The surface our binder covers runs across a helix of the target, the strands beside it and the loops at their edges. That target is a DUF6894 domain-containing protein from Methylobacterium, possibly just one domain of it, and the binder is a helical miniprotein of 93 residues. Every structure and outcome here is predicted by computer, not measured at the bench.

Here is the target: MAPRFYLDLIDGDETVPDEGGLETPDLDAATAHAQAVLREIRLAGRLTGALGPWEIVIRDARGRALRRIAVS

And here is the starting binder: SILTEEQLEAGLKLVEEAKELIKEHGNSNEAREKVMKKLEEVVKEHGISEETAEEVREFFEEAIYEPNPEESFKALEFVLKKQLKKEKKKKNN

Folding the sequences together gives this model.
Amino acid sequence: MAPRFYLDLIDGDETVPDEGGLETPDLDAATAHAQAVLREIRLAGRLTGALGPWEIVIRDARGRALRRIAVS
Amino acid sequence: SILTEEQLEAGLKLVEEAKELIKEHGNSNEAREKVMKKLEEVVKEHGISEETAEEVREFFEEAIYEPNPEESFKALEFVLKKQLKKEKKKKNN
């Protein structure tokens, strides 16, 4: 059974919690997915005019913050 | 702003439908065809410019061919929700 991680998006002062989460084998795989999500967010921001900066905090199913990934 | 409040709401509904189709049919050609058909319906119904529509098509095509397309749709959903929140604040002046 693969663990589930939650990739919360941070936009400056606001946090958008990830309600659905993502099943991956481990934290390193969740980190790779988070990096892809940040790249996609920058592309989607171009489509809508939304601008960063953007960060993702990876949490486990118990709510512990495990890693923070930022893009400058 | 590039998109109106109405267009942003339509985009959010489309993203939810895409995620549901992928869950139901997996990452399959059937799911991809259904998602792209719904995208074209939204573009036509809500008057999305051809420049914007072309970029959205490219985004959706790249997303649905990824091994894990939910990440790309999460990204789009997040940006749409963020921008919708901004548009609602403007109208509450």

Each trial makes one or more swaps in the best binder so far, which we call the parent.

We begin with F78A and Q83M, both in the binder's fourth helix. In this variant, the predicted interaction with the target is about unchanged. Neither it nor the starting design settles into a reliable pose, so we have no contacts to interpret, and the parent stays.

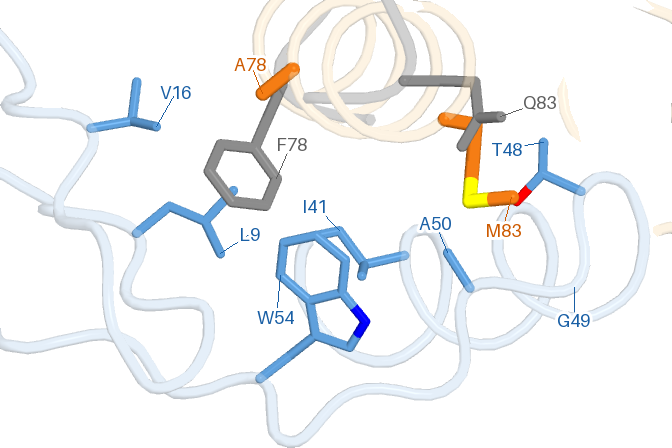
F78A and Q83M near target L9, V16, I41 and T48, with old side chains gray, new ones orange and target residues blue. In every panel, a dashed line is a polar contact in that particular model; the text counts only contacts that most of the models share.

Next is E71I, in the same helix. The modelled interaction gains strength over the parent. Where the glutamate version had no dependable placement, the isoleucine rests against H33, A36 and V37 of the target helix. A branched hydrocarbon probably suits this largely nonpolar patch better than a charge does. We keep it.

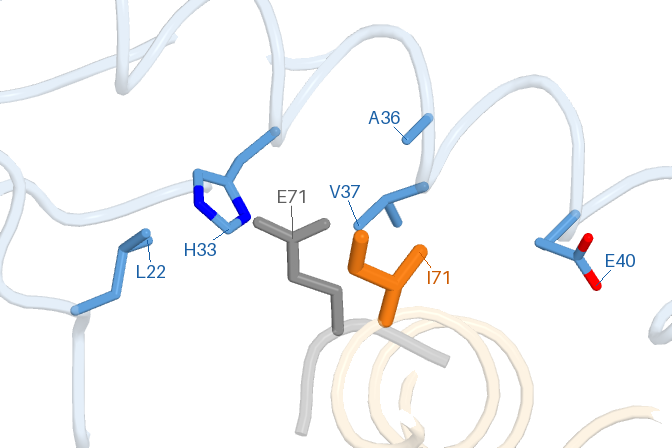
E71I beside target H33, A36 and V37.

Further along that helix comes K82Y, which is predicted to perform better than the parent. The lysine lay against target D11, V16 and W54, forming a salt bridge with D11. Tyrosine hydrogen-bonds to D11 instead and touches V16 and A50. It plausibly serves both sides of a mixed site, with a ring for the nonpolar residues and a hydroxyl for the acid. This becomes the parent.

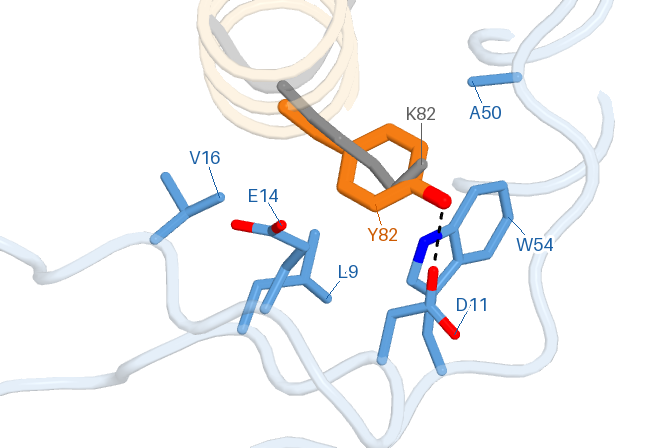
K82Y with target D11, V16, A50 and W54.

Now take E66A with F78L. Here the computed interaction is strengthened. Alanine removes a binder loop charge that sat near the like-charged target E40. In helix four, phenylalanine touched target L7, L9, V16, V37 and I41, while the smaller leucine meets L9 and D18. Binder E70 and K74 also reach target L22, and K74 reaches D18. Less repulsion or closer seating could explain the gain, but we cannot separate them. Both swaps carry forward.

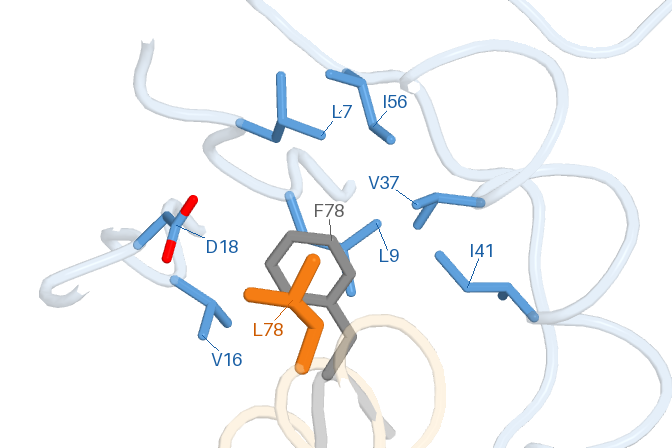
F78L among target L7, L9, V16, D18, V37 and I41.

The next trial combines L12I, F59I and I71E, and its predicted interaction loses strength against the parent. Position 12, in helix one, stays off the target. Position 59, in helix three, gives up target L43 and A44, keeps L47 and picks up R46. The restored glutamate at 71 hydrogen-bonds to target H33 but loses A36. That fits a nonpolar preference at 71, though the blame may be shared. We discard all three.

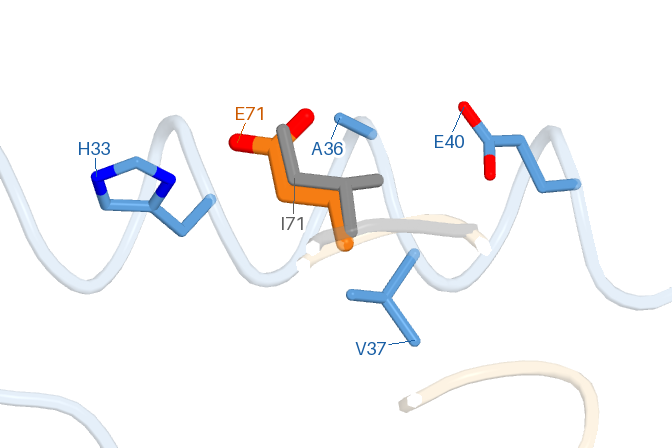
I71E facing target H33, A36 and V37.

What about two aromatics, E70Y and I71F? This variant is predicted to perform far worse than the parent. Tyrosine only grazes target L22, where glutamate packed, and phenylalanine trades target A36 for L22. Binder K74 and L78 both lose their packing on target D18. The added bulk may shift helix four out of position, and neither swap is kept.

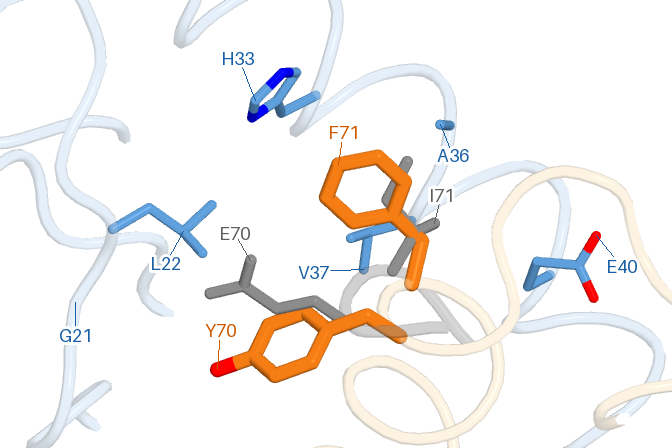
E70Y and I71F near target L22, H33, A36 and V37.

With L8I and L78K, the modelled interaction is weakened. Position 8, in helix one, loses a glancing touch on target T48. Lysine at 78 looks well connected, with a salt bridge to target D18, a hydrogen bond to the L7 backbone and packing on L9 and V37. But binder K74 loses its own bridge to D18, so the two lysines may be competing for one acid. The parent stands.

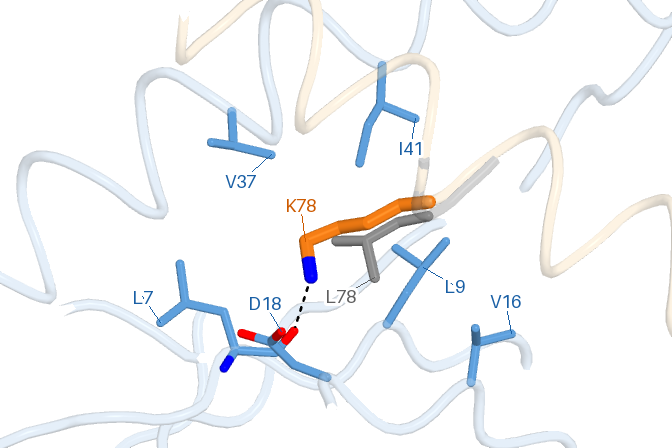
L78K with target L7, L9, D18 and V37.

Then comes A75W, in helix four. The predicted interaction loses a great deal of strength against the parent. Alanine sat against target E40 and I41, and with tryptophan there is no longer a trustworthy pose. Most likely the helices lie too close here to admit a large ring. Alanine stays.

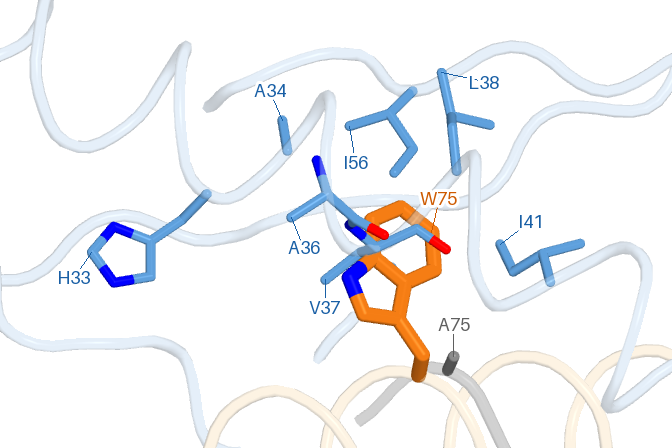
A75W laid onto the earlier design's pose, near target V37, L38 and I41.

Over in helix three, E62H is predicted to perform better than the parent. The glutamate had no lasting contact, whereas histidine hydrogen-bonds to target E40 and packs against both E40 and L43. Offering that acid a hydrogen-bond donor seems to outweigh the loss of packing between binder L80 and target T48. We adopt it.

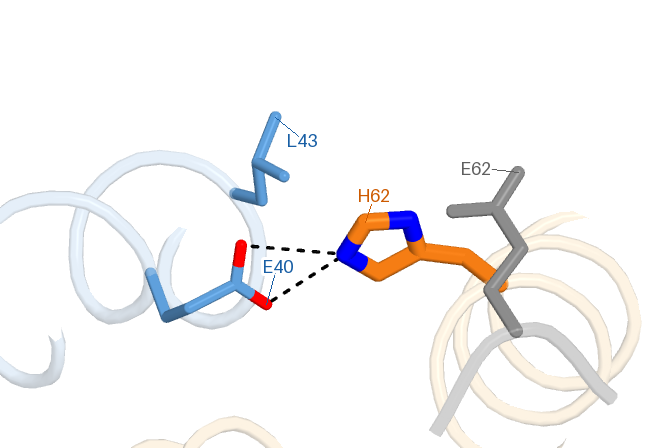
E62H beside target E40 and L43.

Back in helix four, L80F weakens the computed interaction. Leucine only brushed target T48, and phenylalanine only brushes L47. Elsewhere the binder gains contacts with target I41 and E14 but loses others with L43, A44 and T48. Perhaps the ring disturbs its neighbours without finding a place of its own. We keep leucine.

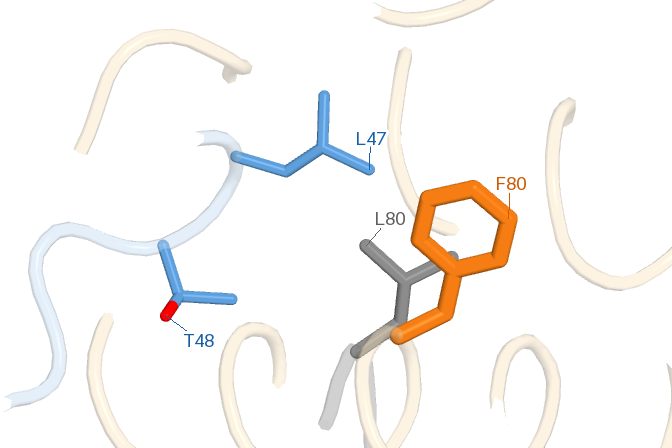
L80F near target L47 and T48.

Now we try F60L and I64L, in helix three. The predicted interaction gains strength over the parent. Neither position holds on to the target before or after, and binder L76 even loses target A44, so the contacts do not explain this result. Both swaps go forward.

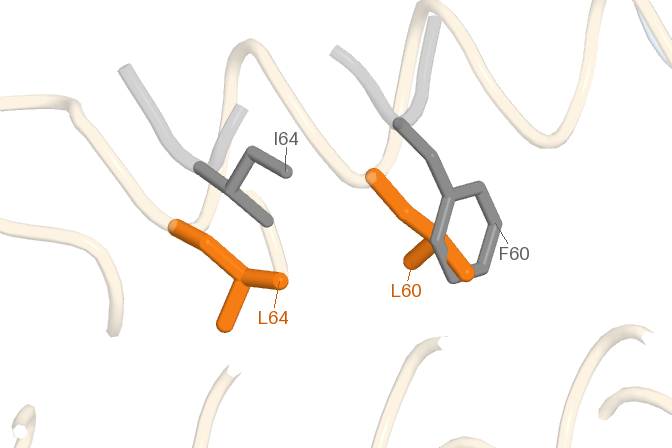
F60L and I64L, with no target residue close enough to draw.

The trio L3I, A75S and K89R is predicted to perform far worse than the parent. Position 3, in the binder's opening loop, loses its light touch on target L47 and T48. Arginine at 89, in helix four, preserves the salt bridge to target E14. Serine at 75 merely skims target V37, E40 and I41. A hydroxyl may be unwelcome in that tight spot, but this trial does not isolate it. None is retained.

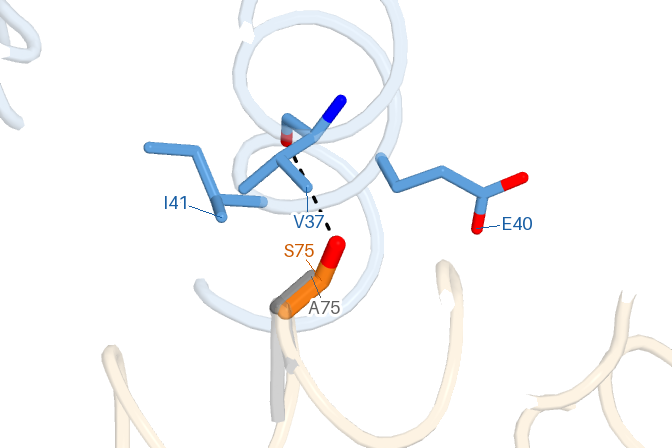
A75S against target V37, E40 and I41.

Here is F59I on its own, and the modelled interaction is weakened. Isoleucine touches the same target residues as phenylalanine: L43, A44 and L47. Binder I2 moves from target T48 to L47, and binder E55 gains a salt bridge to R46. Those contacts offer no clear cause, though the broader ring may cover this nonpolar patch more fully. Phenylalanine stays.

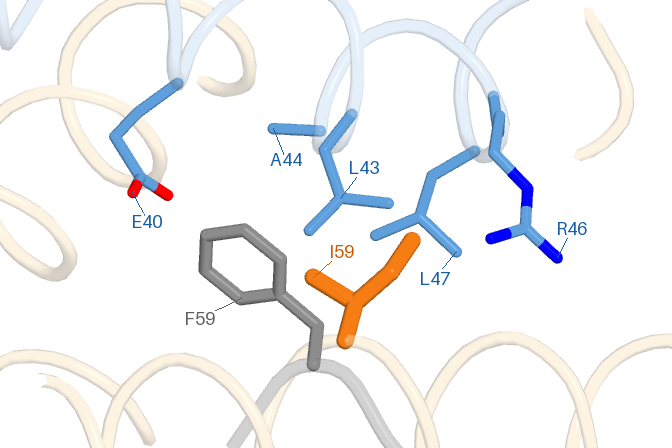
F59I over target L43, A44 and L47.

Next come V56L, A75G and V79L together. The predicted interaction gains strength over the parent. Position 56, in helix three, still rests on target L47. Glycine at 75 makes only faint contact, while binder S72 now meets target E40 and L78 meets I41. Leucine at 79 keeps target I41 and A44 and exchanges T48 for G45 and W54. Shrinking one side chain while lengthening another may improve the fit, but the credit belongs to the set, and we keep all three.

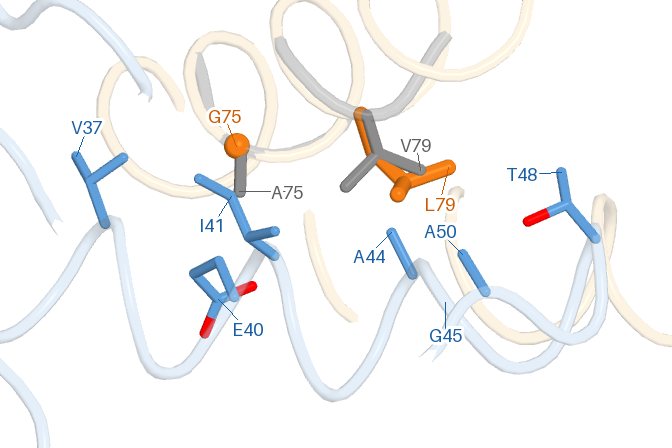
A75G and V79L along target V37, E40, I41, A44 and G45.

In the binder's opening loop, I2T is predicted to perform on par with the parent. Isoleucine leaned on target T48, and threonine has no steady partner, which suggests this peripheral contact matters little. The parent is unchanged.

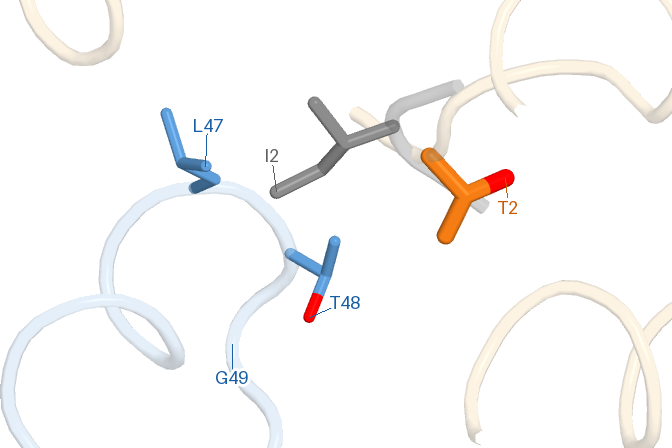
I2T near target L47, T48 and G49.

With K74R, in helix four, the computed interaction is weakened. Lysine packed on target D18, L22 and V37, formed a salt bridge with D18 and hydrogen-bonded to the G21 backbone. Arginine retains only V37, and binder K81 also loses its bridge to target E19. The charge is the same, so the wider head group probably fits this loop poorly. Lysine stays.

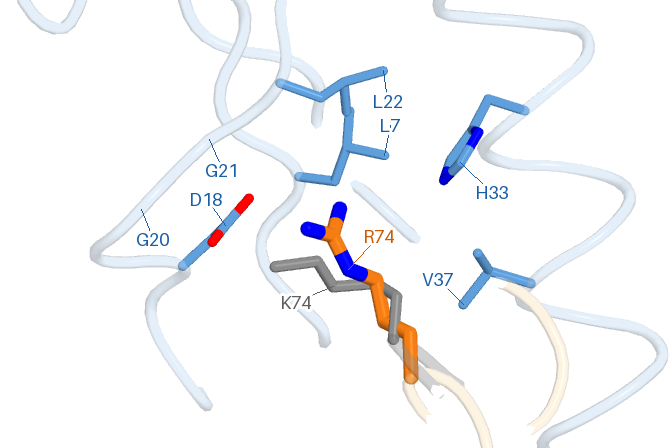
K74R among target D18, G21, L22 and V37.

That leaves our best design, carrying V56L, F60L, E62H, I64L, E66A, E71I, A75G, F78L, V79L and K82Y. It has a confidently modelled interface and is predicted to do far better than the start.

Its sequence is: SILTEEQLEAGLKLVEEAKELIKEHGNSNEAREKVMKKLEEVVKEHGISEETAEELREFLEHALYAPNPEISFKGLELLLKYQLKKEKKKKNN

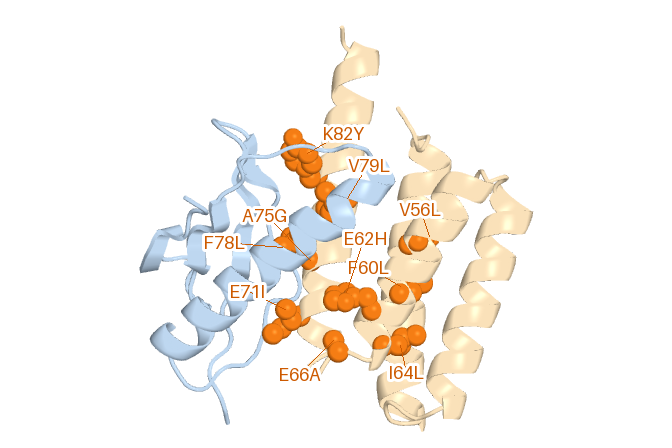
The final complex, target pale blue and binder pale orange, with side chains that differ from the start as orange spheres.

So what does this target want? The predictions favor nonpolar side chains along its helix: isoleucine at binder position 71 for H33, A36 and V37, and phenylalanine at 59 for L43 and A44. Leucines at 78 and 79 and a tiny residue at 75 complete that face, although those arrived alongside other swaps. They also favor well-placed partners for the target's acids: histidine at 62 for E40, lysine at 74 for D18 and tyrosine at 82 for D11. Binder lysines 81, 85 and 89 add salt bridges to target E19 and E14.

The predictions argue against tryptophan at 75, phenylalanine at 80 and arginine at 74. More tentatively, they discourage serine at 75, paired aromatics at 70 and 71, lysine at 78, and acids facing the target's E40 or its nonpolar patch around V37.